The target was a DUF3558 domain-containing protein from Sphingomonadales.

Target sequence: MRHAAFALTLPALALAACSPSESEDAAPESAVTEEGSPAAELAEGPREAGEAAEPAASSSRGPTSAYSDLDLDQCTVIEDATEYESVIWRCAGFGGIPLIVGLGDGRYDVDAGVDNGNFGTMGAFNNPGDKVEWRLDGGKPFAIIYRLNDATSEIGGQGGSFLVVETIGSAGKPGCEVARVDGATRDANARARQLADELARNFACGSDEPVMVGKRTG

Starting minibinder sequence: MKAKLIAVGAVDKEGRAYSLLFQDENGKQYIFIRQNSKKQLEKIKDPEVAKEVKETVEEYFNKRKK

Predicted complex (target, then binder):
Amino acid sequence: MRHAAFALTLPALALAACSPSESEDAAPESAVTEEGSPAAELAEGPREAGEAAEPAASSSRGPTSAYSDLDLDQCTVIEDATEYESVIWRCAGFGGIPLIVGLGDGRYDVDAGVDNGNFGTMGAFNNPGDKVEWRLDGGKPFAIIYRLNDATSEIGGQGGSFLVVETIGSAGKPGCEVARVDGATRDANARARQLADELARNFACGSDEPVMVGKRTG
Amino acid sequence: MKAKLIAVGAVDKEGRAYSLLFQDENGKQYIFIRQNSKKQLEKIKDPEVAKEVKETVEEYFNKRKK
């Protein structure tokens, strides 16, 4: 005995809601052309006019770096309310400015000065590297840079890292993230320093948007 | 109920972890930290869970890799 159940075919609703044509492709990129400057087998720019042209020019003293070890064994646990849910450490830092390290939901947050309350939601499970870089302007710190690593790599996860650039907070004025640089970016540390130097001293926390560099930013 | 290691936290210069994240079968997460791990291990009531977690905690908090 064979069963040939033949179901009535309902009309498939092929409502192609015609969306209007895609917005036009804007694909003209200008063919890159240089400004035709013939080089210059003679003088080129500027430049250094080649010869101590500057009279006693003071050296440019752009920002410099100092480094703190991030060794949690040397930090004080200051939040002990929960043995399993979250932890906060206070670490020495640099120049009298502490580092506040938080851990919750498998994510670390490293802030300078005060806890800014806002970082751990932006990435996968992670852990910080063993150092924090401080950017200094005339010896005064104005930003930190630190690395976050994928915390699952040692148990078969995908791996990877990124650098985080933050301003430095104080009481009543927490800092914030200024930029994030994918660790696979060419010269990632130098790019993070450049972004710190260009953006951090005038960054409006809460208003300005952090800059993301590279494909993996969190 | 079993708990599994799902993340390894910060690692010091000798390759030892500062924190470990476990998750049980119900999705509850547990953070162990090296500074408190002895007290944390003593508070685990289920002997089967305690045995599994203890070996992992001791391995990662004391083991140096590379």

All structures and binding effects described here were predicted by computation, and none was measured.

## Mutant 1: S19N/Q40Y

With S19N/Q40Y, the binder ranked higher than the starting design, which could not be placed reliably on the target. N19, on the binder's second strand, lay against target L103 and hydrogen-bonded to target Y108. Y40, on the first helix, hydrogen-bonded to target D80. Both side chains reach farther than those they replaced, which may have helped, but their contributions were not separated. This mutant became the current lead.

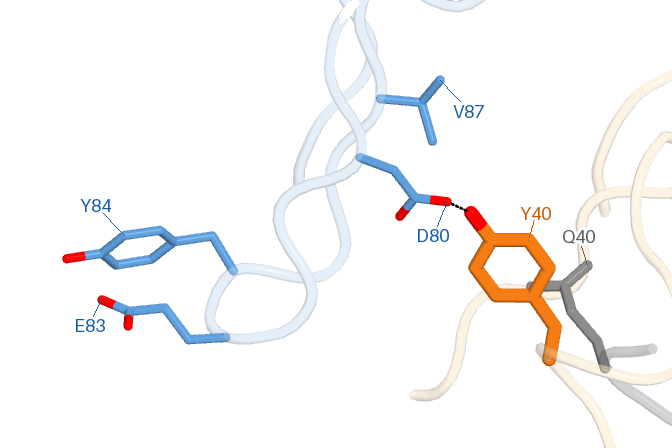
Q40Y near target D80, E83, Y84 and V87, with the old side chain in gray, the new one in orange and target residues in blue. Each close-up shows one of several predicted models, with close polar atoms joined by dashes; a bond that most other predictions lack is treated as absent in the text.

## Mutant 2: G15R/N19W

G15R/N19W made the modelled interaction much weaker, leaving no dependable binding geometry. In the current lead, loop residue G15 only grazed target E154, while N19 hydrogen-bonded to target Y108. Tryptophan may have been too bulky for the asparagine's site, or replacing glycine may have strained the loop. Neither substitution was kept.

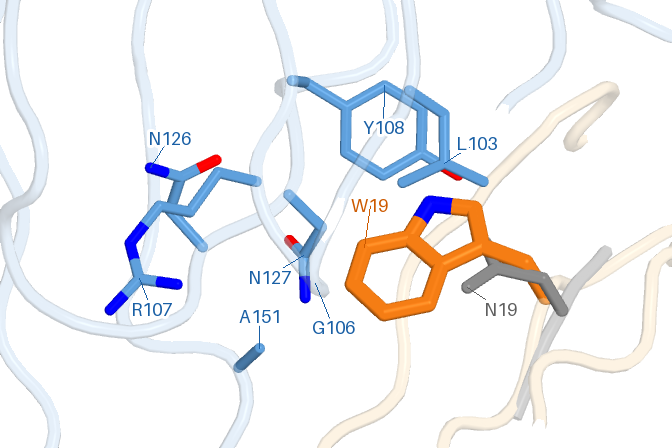
N19W laid onto the earlier pose, with target residues including L103, G106, Y108 and N127.

## Mutant 3: I6M/L21W

The I6M/L21W mutant was a poorer predicted binder and was set aside. Both strand positions still touched target F125, and W21 also reached target G106, but binder A10 lost its packing against target Y108. The larger ring or the more flexible methionine may have shifted the fit, so that a local gain came at a cost elsewhere.

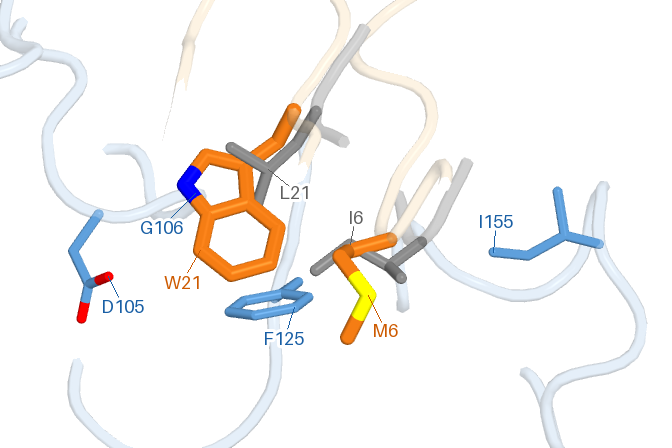
L21W and I6M beside target D105, G106, F125 and I155.

## Mutant 4: L5M/Y18N

Predicted binding was sharply reduced by L5M/Y18N, and the binder's placement became uncertain. L5, on the first strand, had rested against target I155. Loop residue Y18 had hydrogen-bonded to target D71 while lying against target L72 and D73. Asparagine is polar but lacks tyrosine's reach and broad surface, a plausible cause of the loss, although L5M may have contributed.

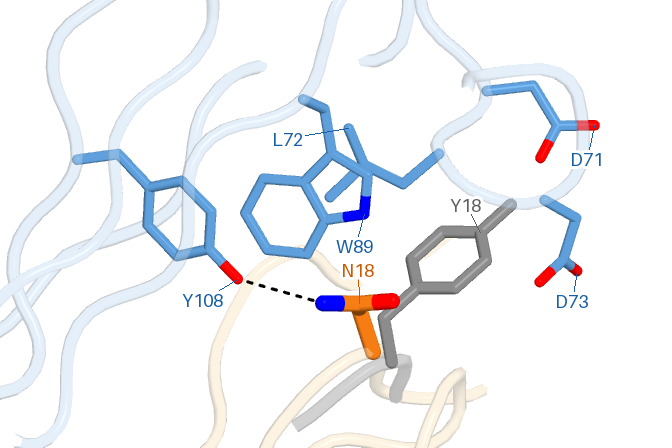
Y18N with target D71, L72, D73, W89 and Y108.

## Mutant 5: N19Q/I31R

N19Q/I31R ranked far lower than the current lead and gave no trustworthy complex. I31, on the third strand, had touched target E85 and L103. Arginine could in principle pair with the glutamate, but it would also bring a charge beside the leucine. Glutamine at binder position 19 preserved the amide, yet its extra methylene may have spoiled the hydrogen bond to target Y108.

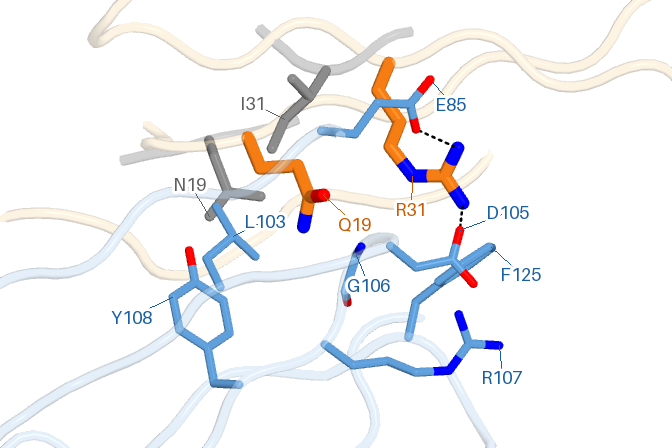
I31R and N19Q with target residues including E85, L103, Y108 and F125.

## Mutant 6: Q35L/K43W

Q35L/K43W was predicted to destabilize the complex greatly, and no clear binding mode remained. Loop residue Q35 had hydrogen-bonded to the target's W89 and L72 backbone. K43, on the first helix, had leaned on target T82 and formed a salt bridge with target E85. Leucine's side chain cannot hydrogen-bond and tryptophan has no charge, so either substitution could have removed a useful polar anchor.

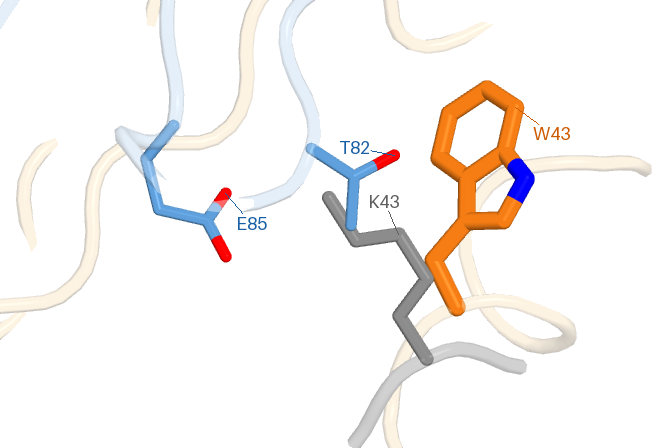
K43W laid onto the earlier pose, next to target T82 and E85.

## Mutant 7: A10S/G15I

A10S/G15I gave a much poorer predicted binder whose position on the target was unresolved. Loop residue A10 had sat against target Y108 and P128, with a backbone hydrogen bond to Y108. A serine hydroxyl may have been poorly satisfied between those rings. Alternatively, branched isoleucine may have disfavored a loop shape that G15 allowed.

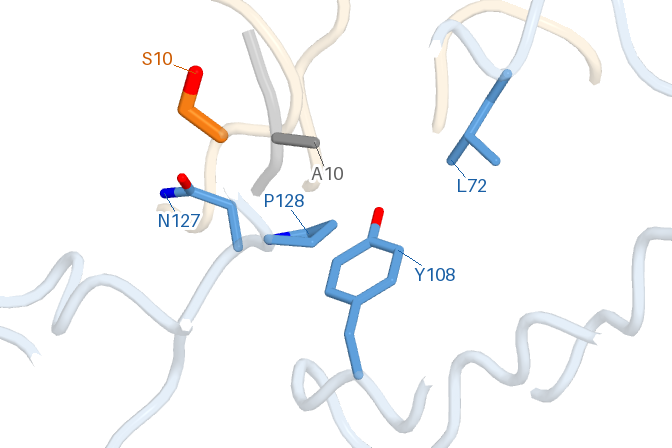
A10S among target L72, Y108, N127 and P128.

## Mutant 8: K39R/K43H

After K39R/K43H, predicted binding was essentially unchanged. On the first helix, R39 preserved the lysine's salt bridge to target D80 and added contact with target T82. H43 still touched T82 but lost the bridge to target E85. Elsewhere, binder A7 met target A151, while binder K13 approached the like charge of target K131. Gains and losses may have cancelled, and the current lead was retained.

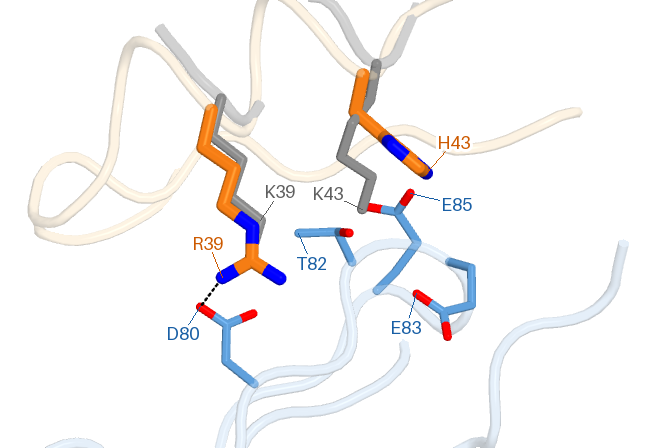
K43H and K39R with target D80, T82, E83 and E85.

## Mutant 9: Y18K/Y60H

The modelled interaction became far weaker with Y18K/Y60H, and its contacts could no longer be assigned reliably. Lysine might seem suited to target D71 and D73, but it lacks the ring that Y18 had laid against target L72. Y60, on the second helix, had only brushed target E154. Together with mutant 4, this suggested a role for the Y18 ring, though neither mutant isolated it.

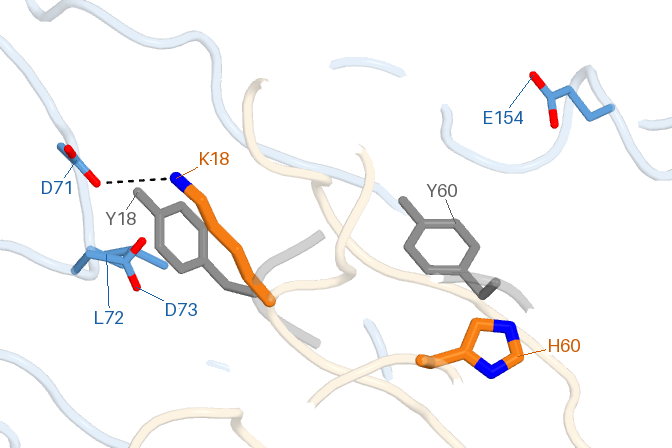
Y18K and Y60H with target D71, L72, D73 and E154.

## Mutant 10: A7F/K39M

A7F/K39M ranked lower and left the binding orientation in doubt. A7, on the first strand, had fitted against target F125, where a phenylalanine may have lacked room. Methionine at binder position 39 kept much of lysine's length but gave up the charge that had paired with target D80. Either change could account for the decline.

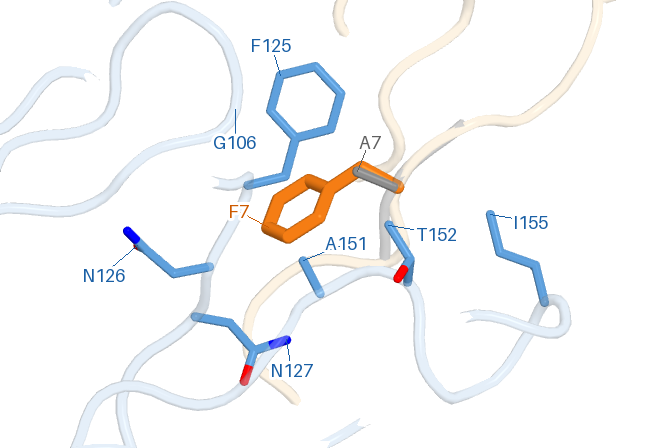
A7F laid onto the earlier pose, with target residues including F125, N127, A151 and I155.

## Mutant 11: A10K/V49L

A10K/V49L greatly improved predicted binding and became the current lead. K10 kept alanine's contacts with target Y108 and P128 and extended along target L70 and L72. It also hydrogen-bonded to the target backbone at L70 and G129 and formed a salt bridge with target D130. Lysine suits such a site because its hydrocarbon stem can cross nonpolar surface and deliver a charge to oxygens beyond it.

Binder K13 gained a salt bridge to target D71, and binder A7 met target A151. Binder Y18 traded its hydrogen bond to target D71 and its packing against D73 for a bond to the D73 backbone, while binder G9 lost a backbone hydrogen bond to target N127. Position 49, on the second helix, made no persistent target contact before or after, so A10K was the likelier cause, although an internal effect of V49L remained possible.

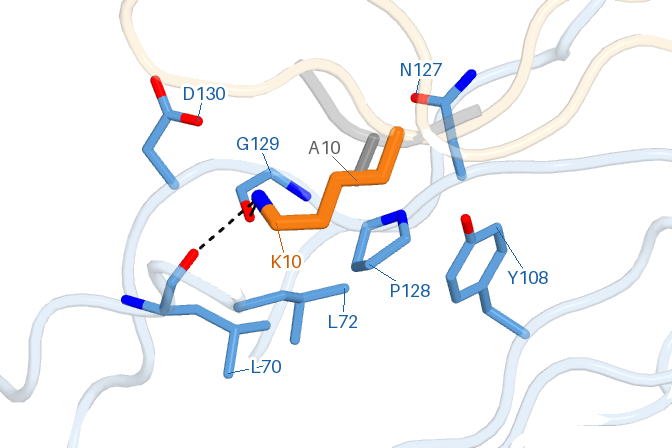
A10K with target L70, L72, Y108, N127, P128, G129 and D130.

## Mutant 12: L21D/Y30I

L21D/Y30I was predicted to destabilize the complex severely, and the binder adopted a different orientation. D21 still touched target F125, as leucine had, and formed a salt bridge with target R107. That ion pair may not have repaid the cost of placing a carboxylate at a hydrophobic contact. Position 30, on the third strand, had no lasting target contact in either form. The pair was dropped.

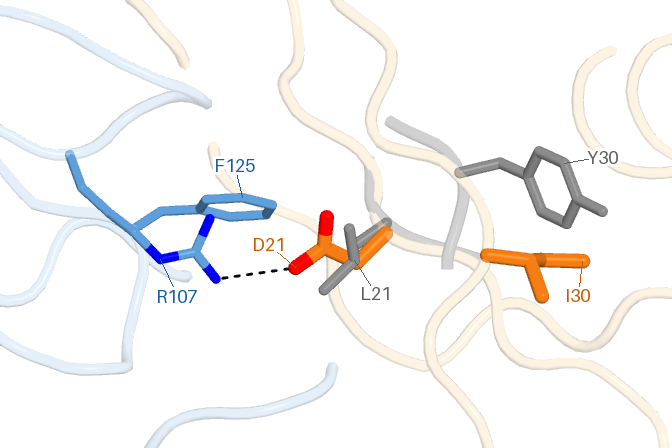
L21D and Y30I near target R107 and F125, with the old binder laid onto the new pose.

## Mutant 13: Q23E/Q29F

Q23E/Q29F ranked far below the current lead and also bound in an altered pose. Position 23, on the second strand, made no regular target contact before or after. On the third strand, Q29 had lightly touched target F125, whereas F29 found no consistent partner. These contacts did not explain so large a loss.

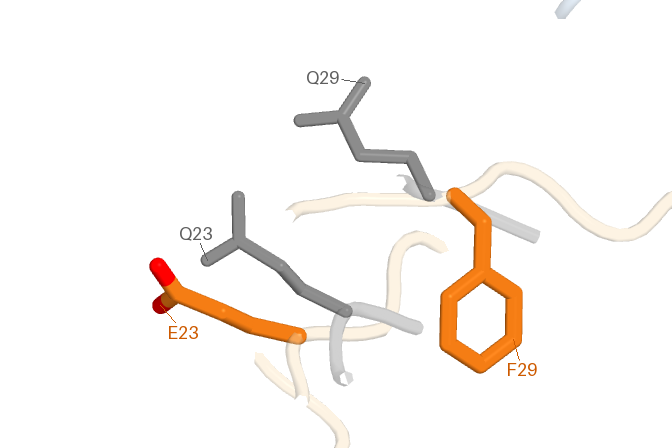
Q29F and Q23E, with the old binder laid onto the new pose and no target residue close enough to draw.

## Mutant 14: Y30I/I31T

With Y30I/I31T the modelled interaction grew stronger, and the mutant became the current lead. T31 retained isoleucine's contact with target E85 and added a hydrogen bond to it, as a branched side chain with a hydroxyl can. Nearby, binder I33 gained contact with target E85 and S86, while binder V8 lost contact with target E154.

I30 again had no regular target partner. Its presence here pointed to L21D as the likelier liability in mutant 12, but whether it contributed to this gain was unresolved.

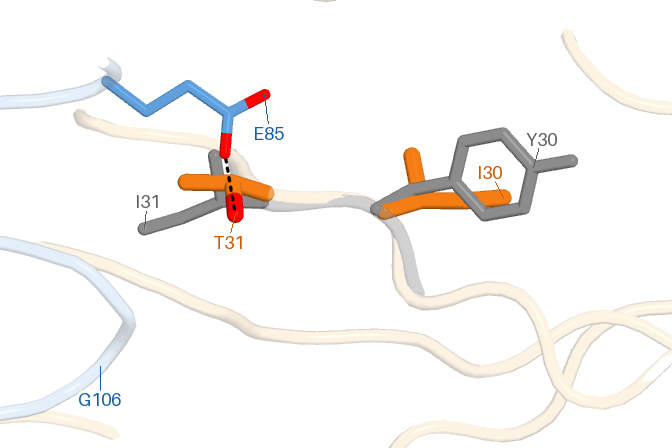
I31T and Y30I with target E85 and G106.

## Mutant 15: L5Y/Y40D

L5Y/Y40D reduced predicted binding steeply, and no reliable arrangement emerged. In the current lead, L5 touched target I155 and Y40 lay against target T82 and E85. Aspartate removed that aromatic surface and probably met repulsion from this acidic stretch. Tyrosine at binder position 5 may also have been too large.

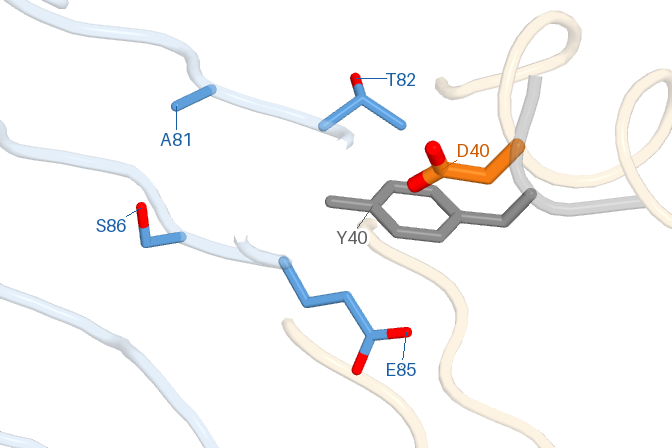
Y40D laid onto the earlier pose, beside target A81, T82, E85 and S86.

## The final design and the target's preferences

Mutant 14 was the best design overall. It carried A10K/S19N/Y30I/I31T/Q40Y/V49L and ranked far higher than the start.

Final sequence: MKAKLIAVGKVDKEGRAYNLLFQDENGKQITFIRQNSKKYLEKIKDPELAKEVKETVEEYFNKRKK

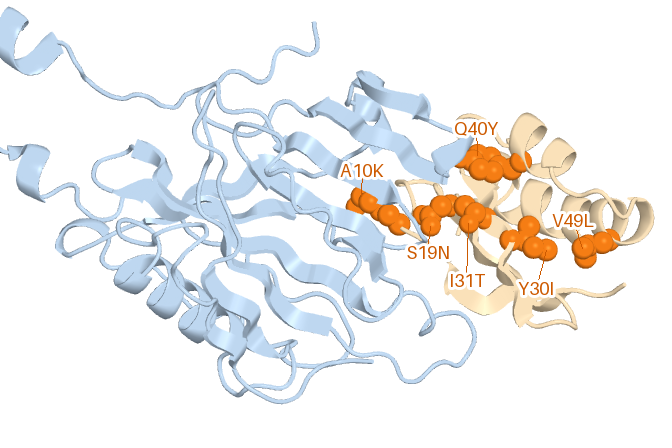
The final complex, with the target in pale blue, the binder in pale orange and side chains that differ from the start as orange spheres.

The predictions favored a binder that met the target's acidic residues with positive charges and hydrogen-bond donors. The largest gain came with lysine at binder position 10, reaching past target Y108 and P128 to D130. Binder K13, R34, K43 and R64 paired with target D71, D73, E85 and E154, respectively. Compact polar side chains suited binder positions 19 and 31, with asparagine bonding to target Y108 and threonine to target E85, while binder N36 bonded to target D80 and T82.

They also favored modest aliphatic side chains at binder positions 5, 6, 7 and 21, against target F125, A151 and I155. Binder I33 covered target V87 and L103, and tyrosines at binder positions 18 and 40 supplied broad surfaces against target L72 and T82/E85, respectively.

Lower-ranking mutants put bulky rings at closely fitted strand positions, placed acids at binder position 21 or 40, removed the Y18 ring, replaced G15, or exchanged polar anchors for hydrophobic groups. Because substitutions always came in pairs, these remain inferences about what to avoid at any single position.